Researcher: The target is a secondary thiamine-phosphate synthase enzyme from Gammaproteobacteria: MKIYQTTLAFHTSNRGTFNITDDIDDVIAESDISIGLCHVFCQHTSASLIVTENADPTVRQDIEYWMKKNVIDGDRNFHHNYEGDDDMSGHIRTILTETSHTLPISNGELNLGTWQGLFLYEHRIGRFNRQVIVTIQGE

The starting binder is a nanobody: EVQLVESGGGLVQAGGSLGLSCSASGLTYDIYSRGWYRQAPGKQREFVARIRREIPTRYADTVKGRFTISRDNAKNTVYLQMNSLKPEDTAVYYCSSRDIFSNRYWGQGTLVTVSS

Folding the sequences together gives this model.
């Protein structure tokens, strides 16, 4: 049983989702682990991780529409407003999604379904640096 | 059948430059990610560079500042411009593509040899 851990840095340019599946598969290849578990942890309170459909971008467009409609930037009832309108909404969006995922590894890569991609979900407007810890355990 | 074909490999002296290309044919679905990997004899295949629709281009630390990945969507082609080549860059270079359904495709590879 081996354990491998590394940190990936992503520079995000605006609110949105971007597919990081290839980056995680590259870490798995570097680990030399062919079967096991991959834990992915987003080290932030206003960015998160989702597993959703990659093929049709309108799925992610509708997810963002729902988030924008239901988690209002700068909601007048928010007490936490010092760091901009998108800060408290970013925290809530992160709670509504996932800070981490544990994903299966088979044949030296993520064993996702045909429709699935692993996405970093940037909830803030503007440019941010985001750290994702990848921990792989297996054989 | 999807086929990726690399070209442009060869022998070059250290400090020299070489341009690789990878043409794709038989594509059924849109390609969202294209990349270059390399494998030296007796070593694992390693990441070199990736160009994606949604986020900035990424390079391995060992090639940053020396290599440039680019694409021509009309030709379904991805390029790797390699400058300031070192003997450590000697490897078989593979292109890879991933479509919007996460199917991953690999080319056959092209050999780059950098002599000292």
């Amino acid at each position: 049983m081996k354990i491998y851990q590394t940190t990936l840095a992503f520079h995000t340019s605006n609110r949105g989702t971007f597919n990081i599946t290839d980056d995680i598969d590259d870490v798995i290849a570097e680990s030399d682990i062919s079967i096991g578990l991959c834990h992915v942890f987003c080290q932030h309170t206003s960015a998160s991780l989702i597993v959703t459909e990659n093929a049709d971008p309108t799925v992610r467009q509708d997810i963002e529409y729902w988030m924008k409609k239901n988690v209002i930037d700068g909601d007048r009832n928010f007490h936490h407003n010092y760091e901009g309108d998108d800060d408290m909404s970013g925290h809530i969006r992160t709670i509504l999604t996932e800070t981490s995922h544990t994903l299966p590894i088979s044949n030296g890569e993520l064993n996702l379904g045909t429709w699935q991609g692993l996405f970093l979900y940037e909830h803030r407007i503007g440019r941010f640096n985001r750290q994702v810890i990848v921990t792989i355990q297996g054989e | 059948e999807v086929q990726l074909v690399e070209s442009g490999g060869g022998l070059v002296q250290a400090g020299g430059s070489l341009g690789l290309s990878c043409s794709a044919s038989g594509l059924t679905y849109d390609i969202y990610s294209r990349g270059w990997y390399r494998q030296a004899p007796g070593k694992q295949r390693e990441f070199v560079a990736r160009i994606r629709r949604e986020i900035p281009t990424r390079y391995a630390d060992t090639v940053k500042g020396r290599f440039t990945i680019s694409r021509d969507n009309a030709k379904n082609t991805v390029y790797l411009q390699m400058n300031s080549l070192k003997p450590e860059d000697t490897a078989v270079y593979y292109c890879s593509s991933r479509d919007i359904f996460s199917n991953r495709y690999w080319g056959q590879g092209t050999l780059v040899t950098v002599s000292s």

Where does it sit?

Modeller: Against the target's acidic helix residues D22, D23 and D26, strand residues including F18 and N19, and a loop patch around A55 and W115. Numbering is sequential along each chain, not by an antibody scheme. All structures and effects are computed rather than measured, with each effect coming from a comparison of predicted interfaces.

Researcher: What does R53→D do in CDR2, where the arginine has no steady target contact?

Modeller: The predicted effect is positive. The aspartate has no steady contact either, though less positive charge in this arginine-rich loop may help. This mutant becomes the parent, the best design so far, on which further mutations are made.

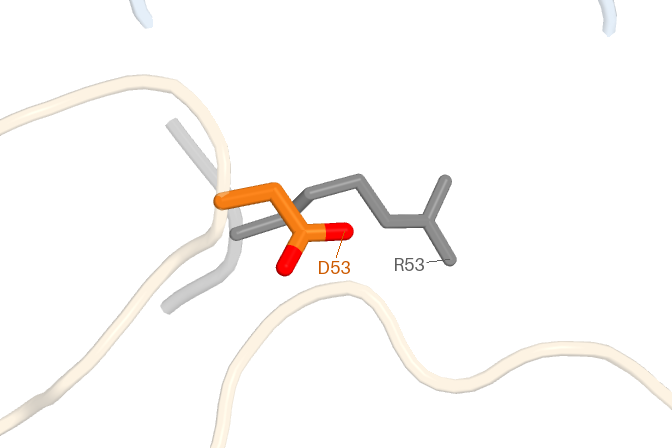
R53→D, with no target residue near enough to draw; close-ups show old side chains in gray, new ones in orange and target residues in blue. Only one of the repeated predictions is pictured each time, with dashes for its possible hydrogen bonds; the text follows the consensus of the predictions, so the two can differ.

Researcher: CDR2's P56 rests against target H11. What about P56→S?

Modeller: Predicted binding is weaker, so proline stays. Serine only grazes H11, which suggests that the ring supplies useful packing in this parent.

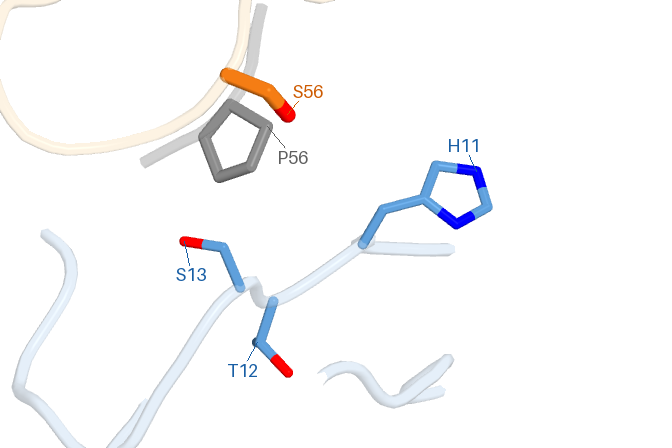
P56→S beside target H11, T12 and S13.

Researcher: Take I55→G in CDR2 with F101→P and R104→K in CDR3. On the target, the isoleucine touches F10 and F18, the phenylalanine A55, T114 and W115, and the arginine pairs with D22 and D26.

Modeller: This is a better predicted binder, and all three carry forward. G55 hardly reaches target F18, but binder P56 now packs against F10 and F18. P101 retains target T114 and W115, and K104 both salt bridges, while binder I100 loses its backbone hydrogen bond to target N54. CDR2 may settle more closely, but no single mutation can be credited.

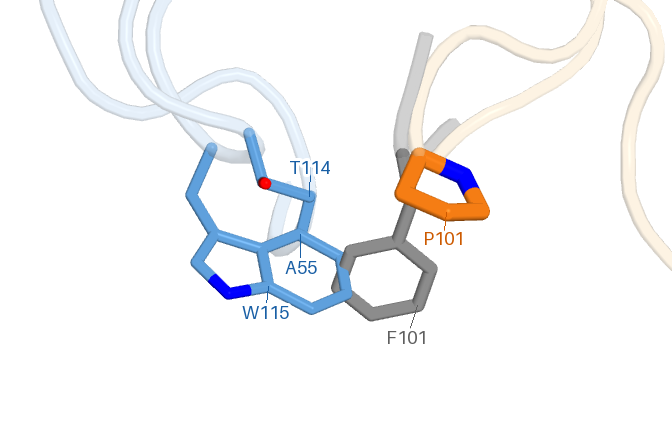
F101→P beside target A55, T114 and W115.

Researcher: Binder R50 pairs with all three helix aspartates, R52 bonds to target D23 and the N19 backbone, and I100 touches target N54 and A55. What happens with R50→F, R52→Y and I100→Y?

Modeller: Predicted binding is far weaker, and the mutant is dropped. It has no reliable pose. Removing two positive charges beside the acidic helix is a plausible cause, though the added rings could also fit badly.

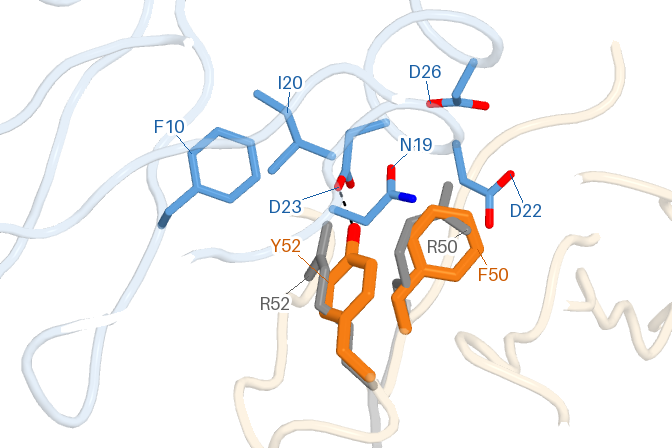
R52→Y and R50→F near target F10, N19, D22, D23 and D26.

Researcher: And R98→S in CDR3? The arginine forms salt bridges with target D22 and D25.

Modeller: Predicted binding is stronger, so S98 joins the parent. It hydrogen-bonds to target D22, as binder Y32 now does. Binder I100 regains its bond to target N54, while K104 loses its bridge to D22. A small polar residue may let its neighbours seat better.

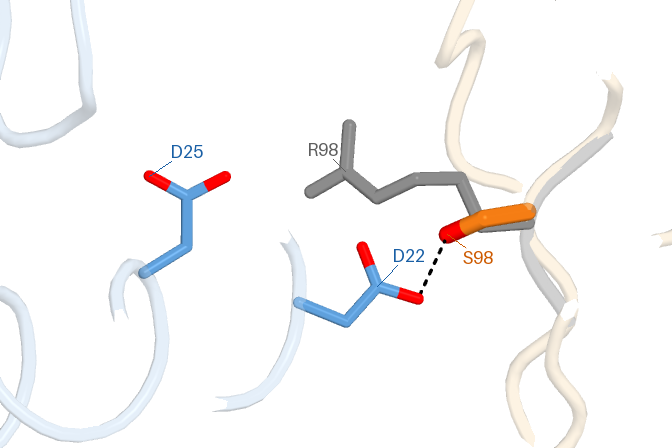
R98→S beside target D22 and D25.

Researcher: CDR1's S33 also hydrogen-bonds to target D22. How does S33→G fare?

Modeller: It is a poorer predicted binder, and serine remains. Glycine makes no steady contact, and binder I100 trades its bond to target N54 for packing. The missing hydroxyl or a looser backbone could be responsible.

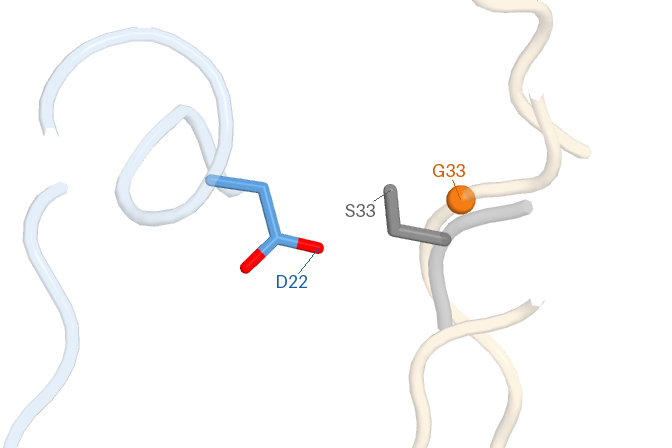
S33→G beside target D22.

Researcher: What about E54→D in CDR2, where glutamate just brushes target F18?

Modeller: The predicted effect is strongly negative, so E54 stays. The mutant cannot be placed with confidence, and that faint original contact does not explain why one methylene matters so much.

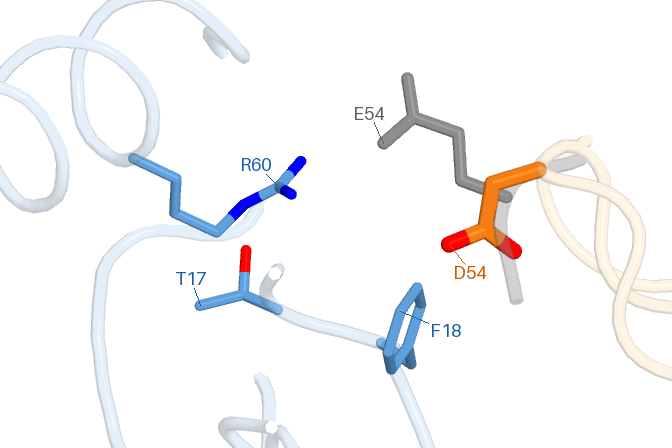
E54→D laid onto the parent's pose, near target T17, F18 and R60.

Researcher: Next door, G55 also only skims target F18. What does G55→W give?

Modeller: A much poorer predicted binder, which is set aside. Tryptophan reaches target F10, F18 and L120, but binder P56 loses its packing against F18, and R58 against D23. The bulk probably displaces its neighbours.

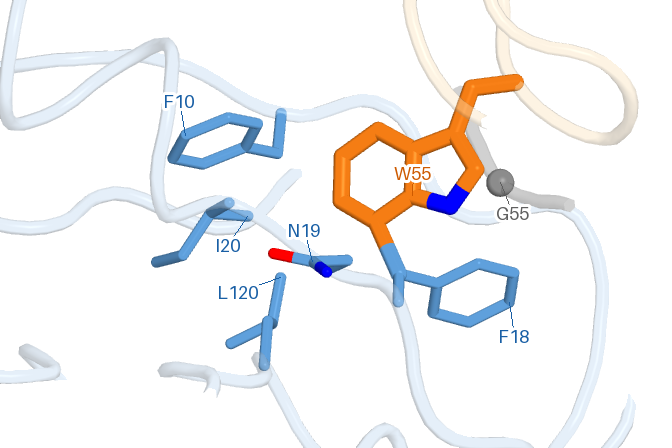
G55→W among target F10, F18 and L120.

Researcher: And G55→Y, at that same lightly touching position?

Modeller: Predicted binding is again far weaker, this time without a trustworthy pose. Glycine stays, and the two aromatic mutants suggest that this loop accommodates a large ring poorly here.

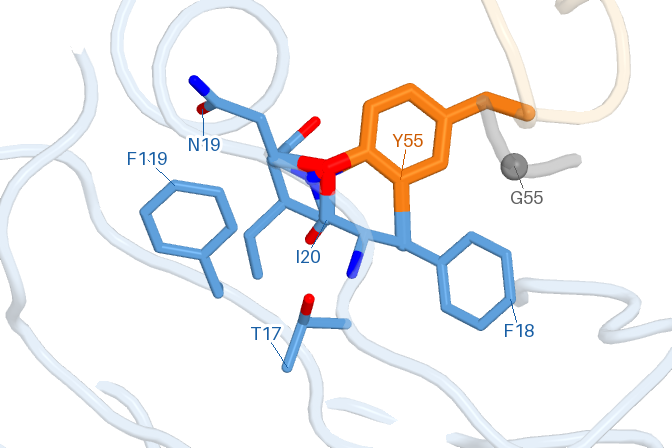
G55→Y near target F18, N19 and F119.

Researcher: Consider R52→Y, E54→D and P56→S together. The arginine bonds to target N19 and D23, the glutamate grazes F18, and the proline lies against F10, H11 and F18.

Modeller: The predicted effect is large and negative, leaving the parent unchanged. Y52 packs against target F10 and F18 and hydrogen-bonds to D23, while D54 and S56 both bond to target S13 and touch F18. These contacts do not explain the loss. E54→D is a suspect, given its effect alone.

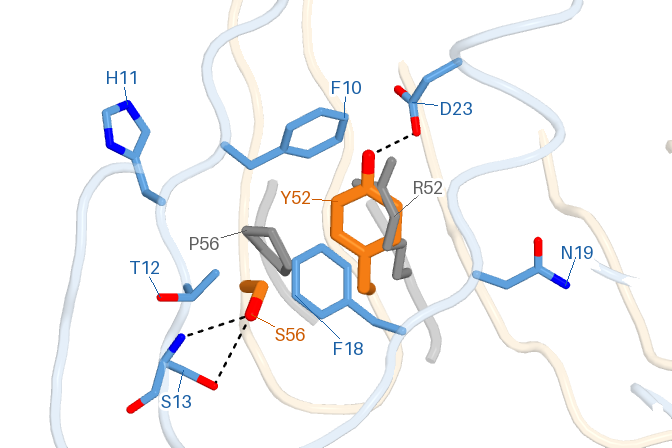
R52→Y and P56→S near target F10, S13, F18 and D23.

Researcher: What if R52→I replaces the arginine that bonds to target D23 and the N19 backbone?

Modeller: That mutant is a far poorer predicted binder and is not kept. Isoleucine leans on target F18 and N19, and binder T57 gains a backbone bond to target H11, though P56 loses its packing there. Leaving D23 without a polar partner at this position may be part of the cost.

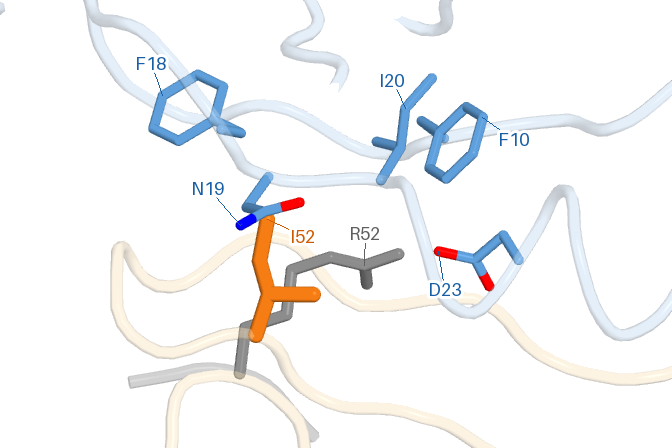
R52→I beside target F18, N19 and D23.

Researcher: And R52→Y alone, starting from those same two bonds?

Modeller: Predicted binding is essentially unchanged, so the parent keeps arginine. Tyrosine covers target F10 and F18 and hydrogen-bonds to D23, and binder T57 bonds to target H11. Binder S33 and R50 lose contacts with target D22, so gains and losses may cancel.

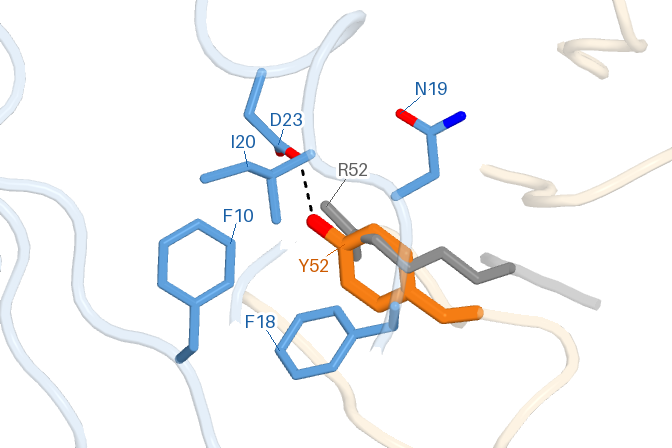
R52→Y beside target F10, F18 and D23.

Researcher: In CDR3, I100 touches target A55 and bonds through its backbone to N54. Does I100→L matter?

Modeller: The predicted effect is neutral, and isoleucine stays. Leucine keeps the A55 contact without the hydrogen bond, so either aliphatic side chain seems adequate.

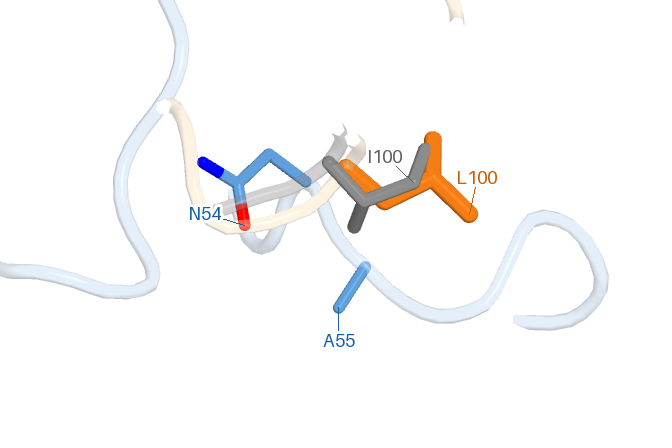
I100→L beside target N54 and A55.

Researcher: CDR2's R58 lies against target F10 and D23, with salt bridges to D23 and D26. What about R58→Y?

Modeller: Predicted binding becomes much weaker, and R58 is retained. No dependable pose emerges. Tyrosine presumably cannot replace the charge pairing with the helix.

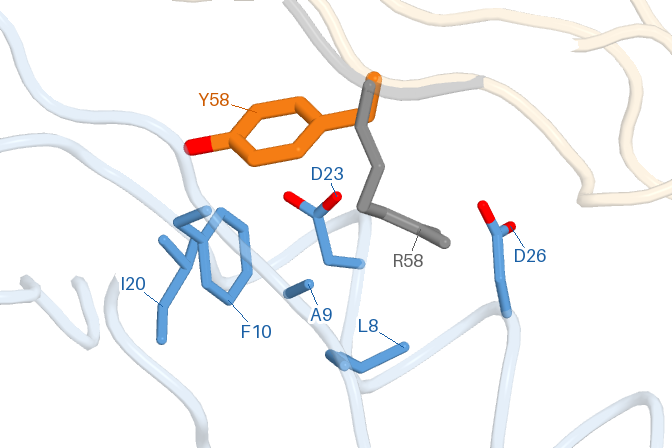
R58→Y laid onto the parent's pose, near target F10, D23 and D26.

Researcher: Suppose Y32→D in CDR1 accompanies R52→Y and P56→S. The old tyrosine touches target N19 and bonds to D22, the arginine holds N19 and D23, and the proline meets F10, H11 and F18.

Modeller: Together they make a better predicted binder, the new parent. Binder D32 hydrogen-bonds to target N19, and Y52 packs against F10 and F18 while bonding to D23. Binder S56 and E54 both bond to target S13, although S33 and I100 lose their hydrogen bonds. Earlier, R52→Y alone is neutral and P56→S alone negative, so context may matter. Y32→D never appears alone, which leaves its share uncertain.

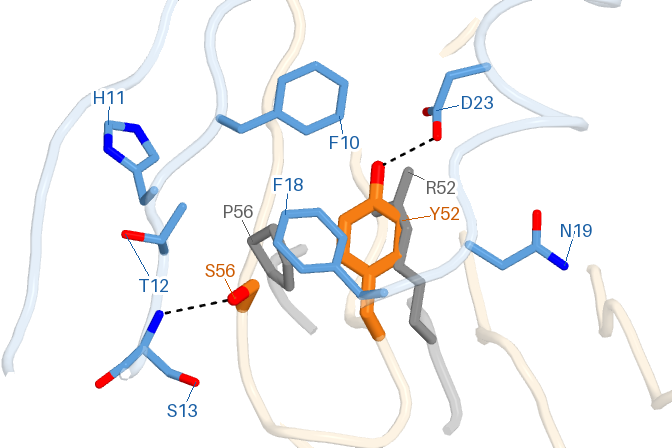
R52→Y and P56→S among target F10, T12, S13, F18 and D23.

Researcher: CDR2's R50 now pairs with target D23 and D26. What does R50→K change?

Modeller: Predicted binding stays about the same, and arginine remains. Lysine bridges to target D22 and D23, while binder K104 picks up D26. The acidic patch seems to accept either positive side chain.

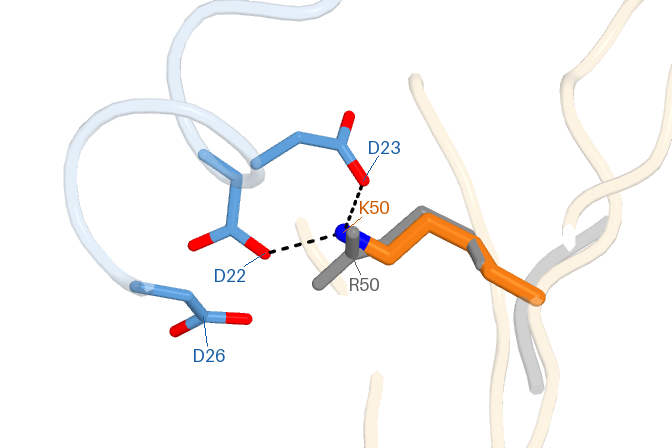
R50→K beside target D22, D23 and D26.

Researcher: And Y52→K, where the tyrosine packs against target F10, F18 and D23 and hydrogen-bonds to D23?

Modeller: The predicted effect is strongly negative, so tyrosine stays. Lysine bonds to target D23 and the N19 backbone, but the pose shifts and binder D32 loses its bond to N19. Arginine makes those same bonds and matches tyrosine in an earlier parent, so the cause may be lysine's shape or the changed surroundings.

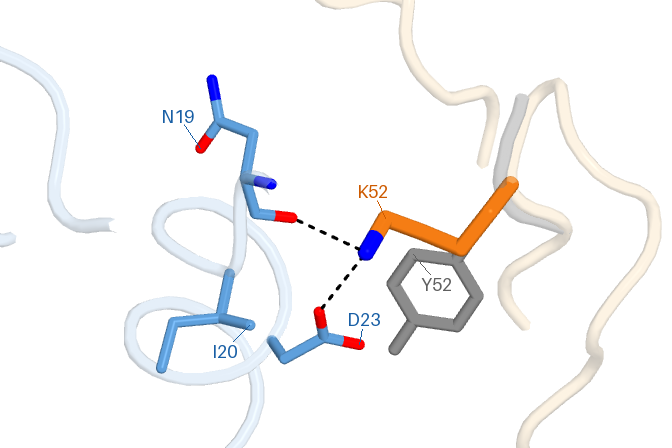
Y52→K near target N19, I20 and D23, with the parent laid onto the new pose.

Researcher: What about S56→T, R58→L and S98→Y? S56 contacts target T12, S13 and F18, R58 spans target L8, A9 and F10 and pairs with D23, and S98 bonds to target D22.

Modeller: This is a much poorer predicted binder, and none carries forward. Threonine keeps serine's contacts and adds target F10. Leucine preserves the packing without the salt bridge, and tyrosine touches D22 without the hydrogen bond. Binder D32 also loses its bond to target N19. These polar losses probably matter, but the mutations cannot be separated.

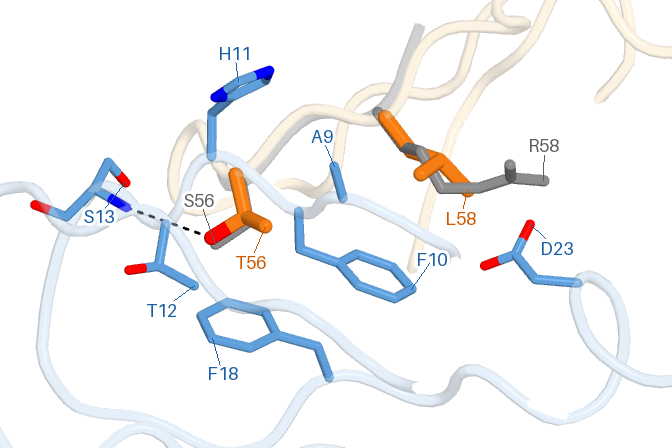
R58→L and S56→T near target A9, F10, S13, F18 and D23.

Researcher: Which design is best overall?

Modeller: The one carrying Y32→D, R52→Y, R53→D, I55→G, P56→S, R98→S, F101→P and R104→K, a far better predicted binder than the start, with a confidently modelled interface: EVQLVESGGGLVQAGGSLGLSCSASGLTYDIDSRGWYRQAPGKQREFVARIYDEGSTRYADTVKGRFTISRDNAKNTVYLQMNSLKPEDTAVYYCSSSDIPSNKYWGQGTLVTVSS

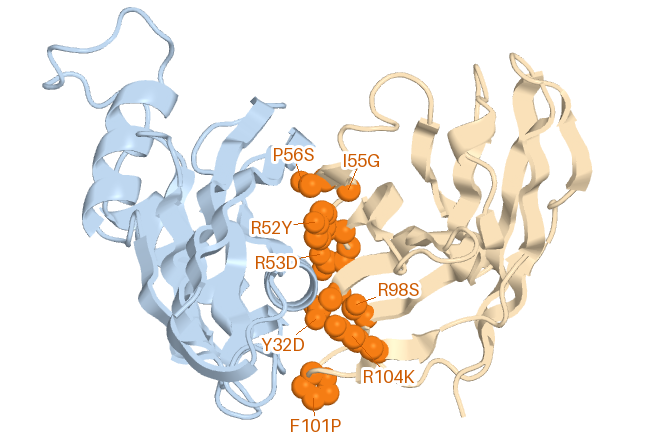
The final complex, with the target pale blue, the binder pale orange and side chains that differ from the start as orange spheres.

Researcher: So what does this target want from a binder?

Modeller: At the acidic helix, the predictions favor positive side chains at binder positions 50 and 58, with a small hydrogen-bonding serine at 98. Binder K104 and framework Y37 also engage that helix. Along the target's strands and S13 loop, they favor binder Y52, offering both a ring and a hydroxyl, in combination with D32 and S56, alongside E54 and a compact G55. An aliphatic residue at binder position 100, with P101, covers the target patch around A55 and W115.

They disfavor large rings at binder position 55, shortening E54, isoleucine or lysine at 52, glycine at 33 and uncharged replacements for R58. Extra contacts alone do not ensure stronger predicted binding, particularly when they cost neighbouring residues their own.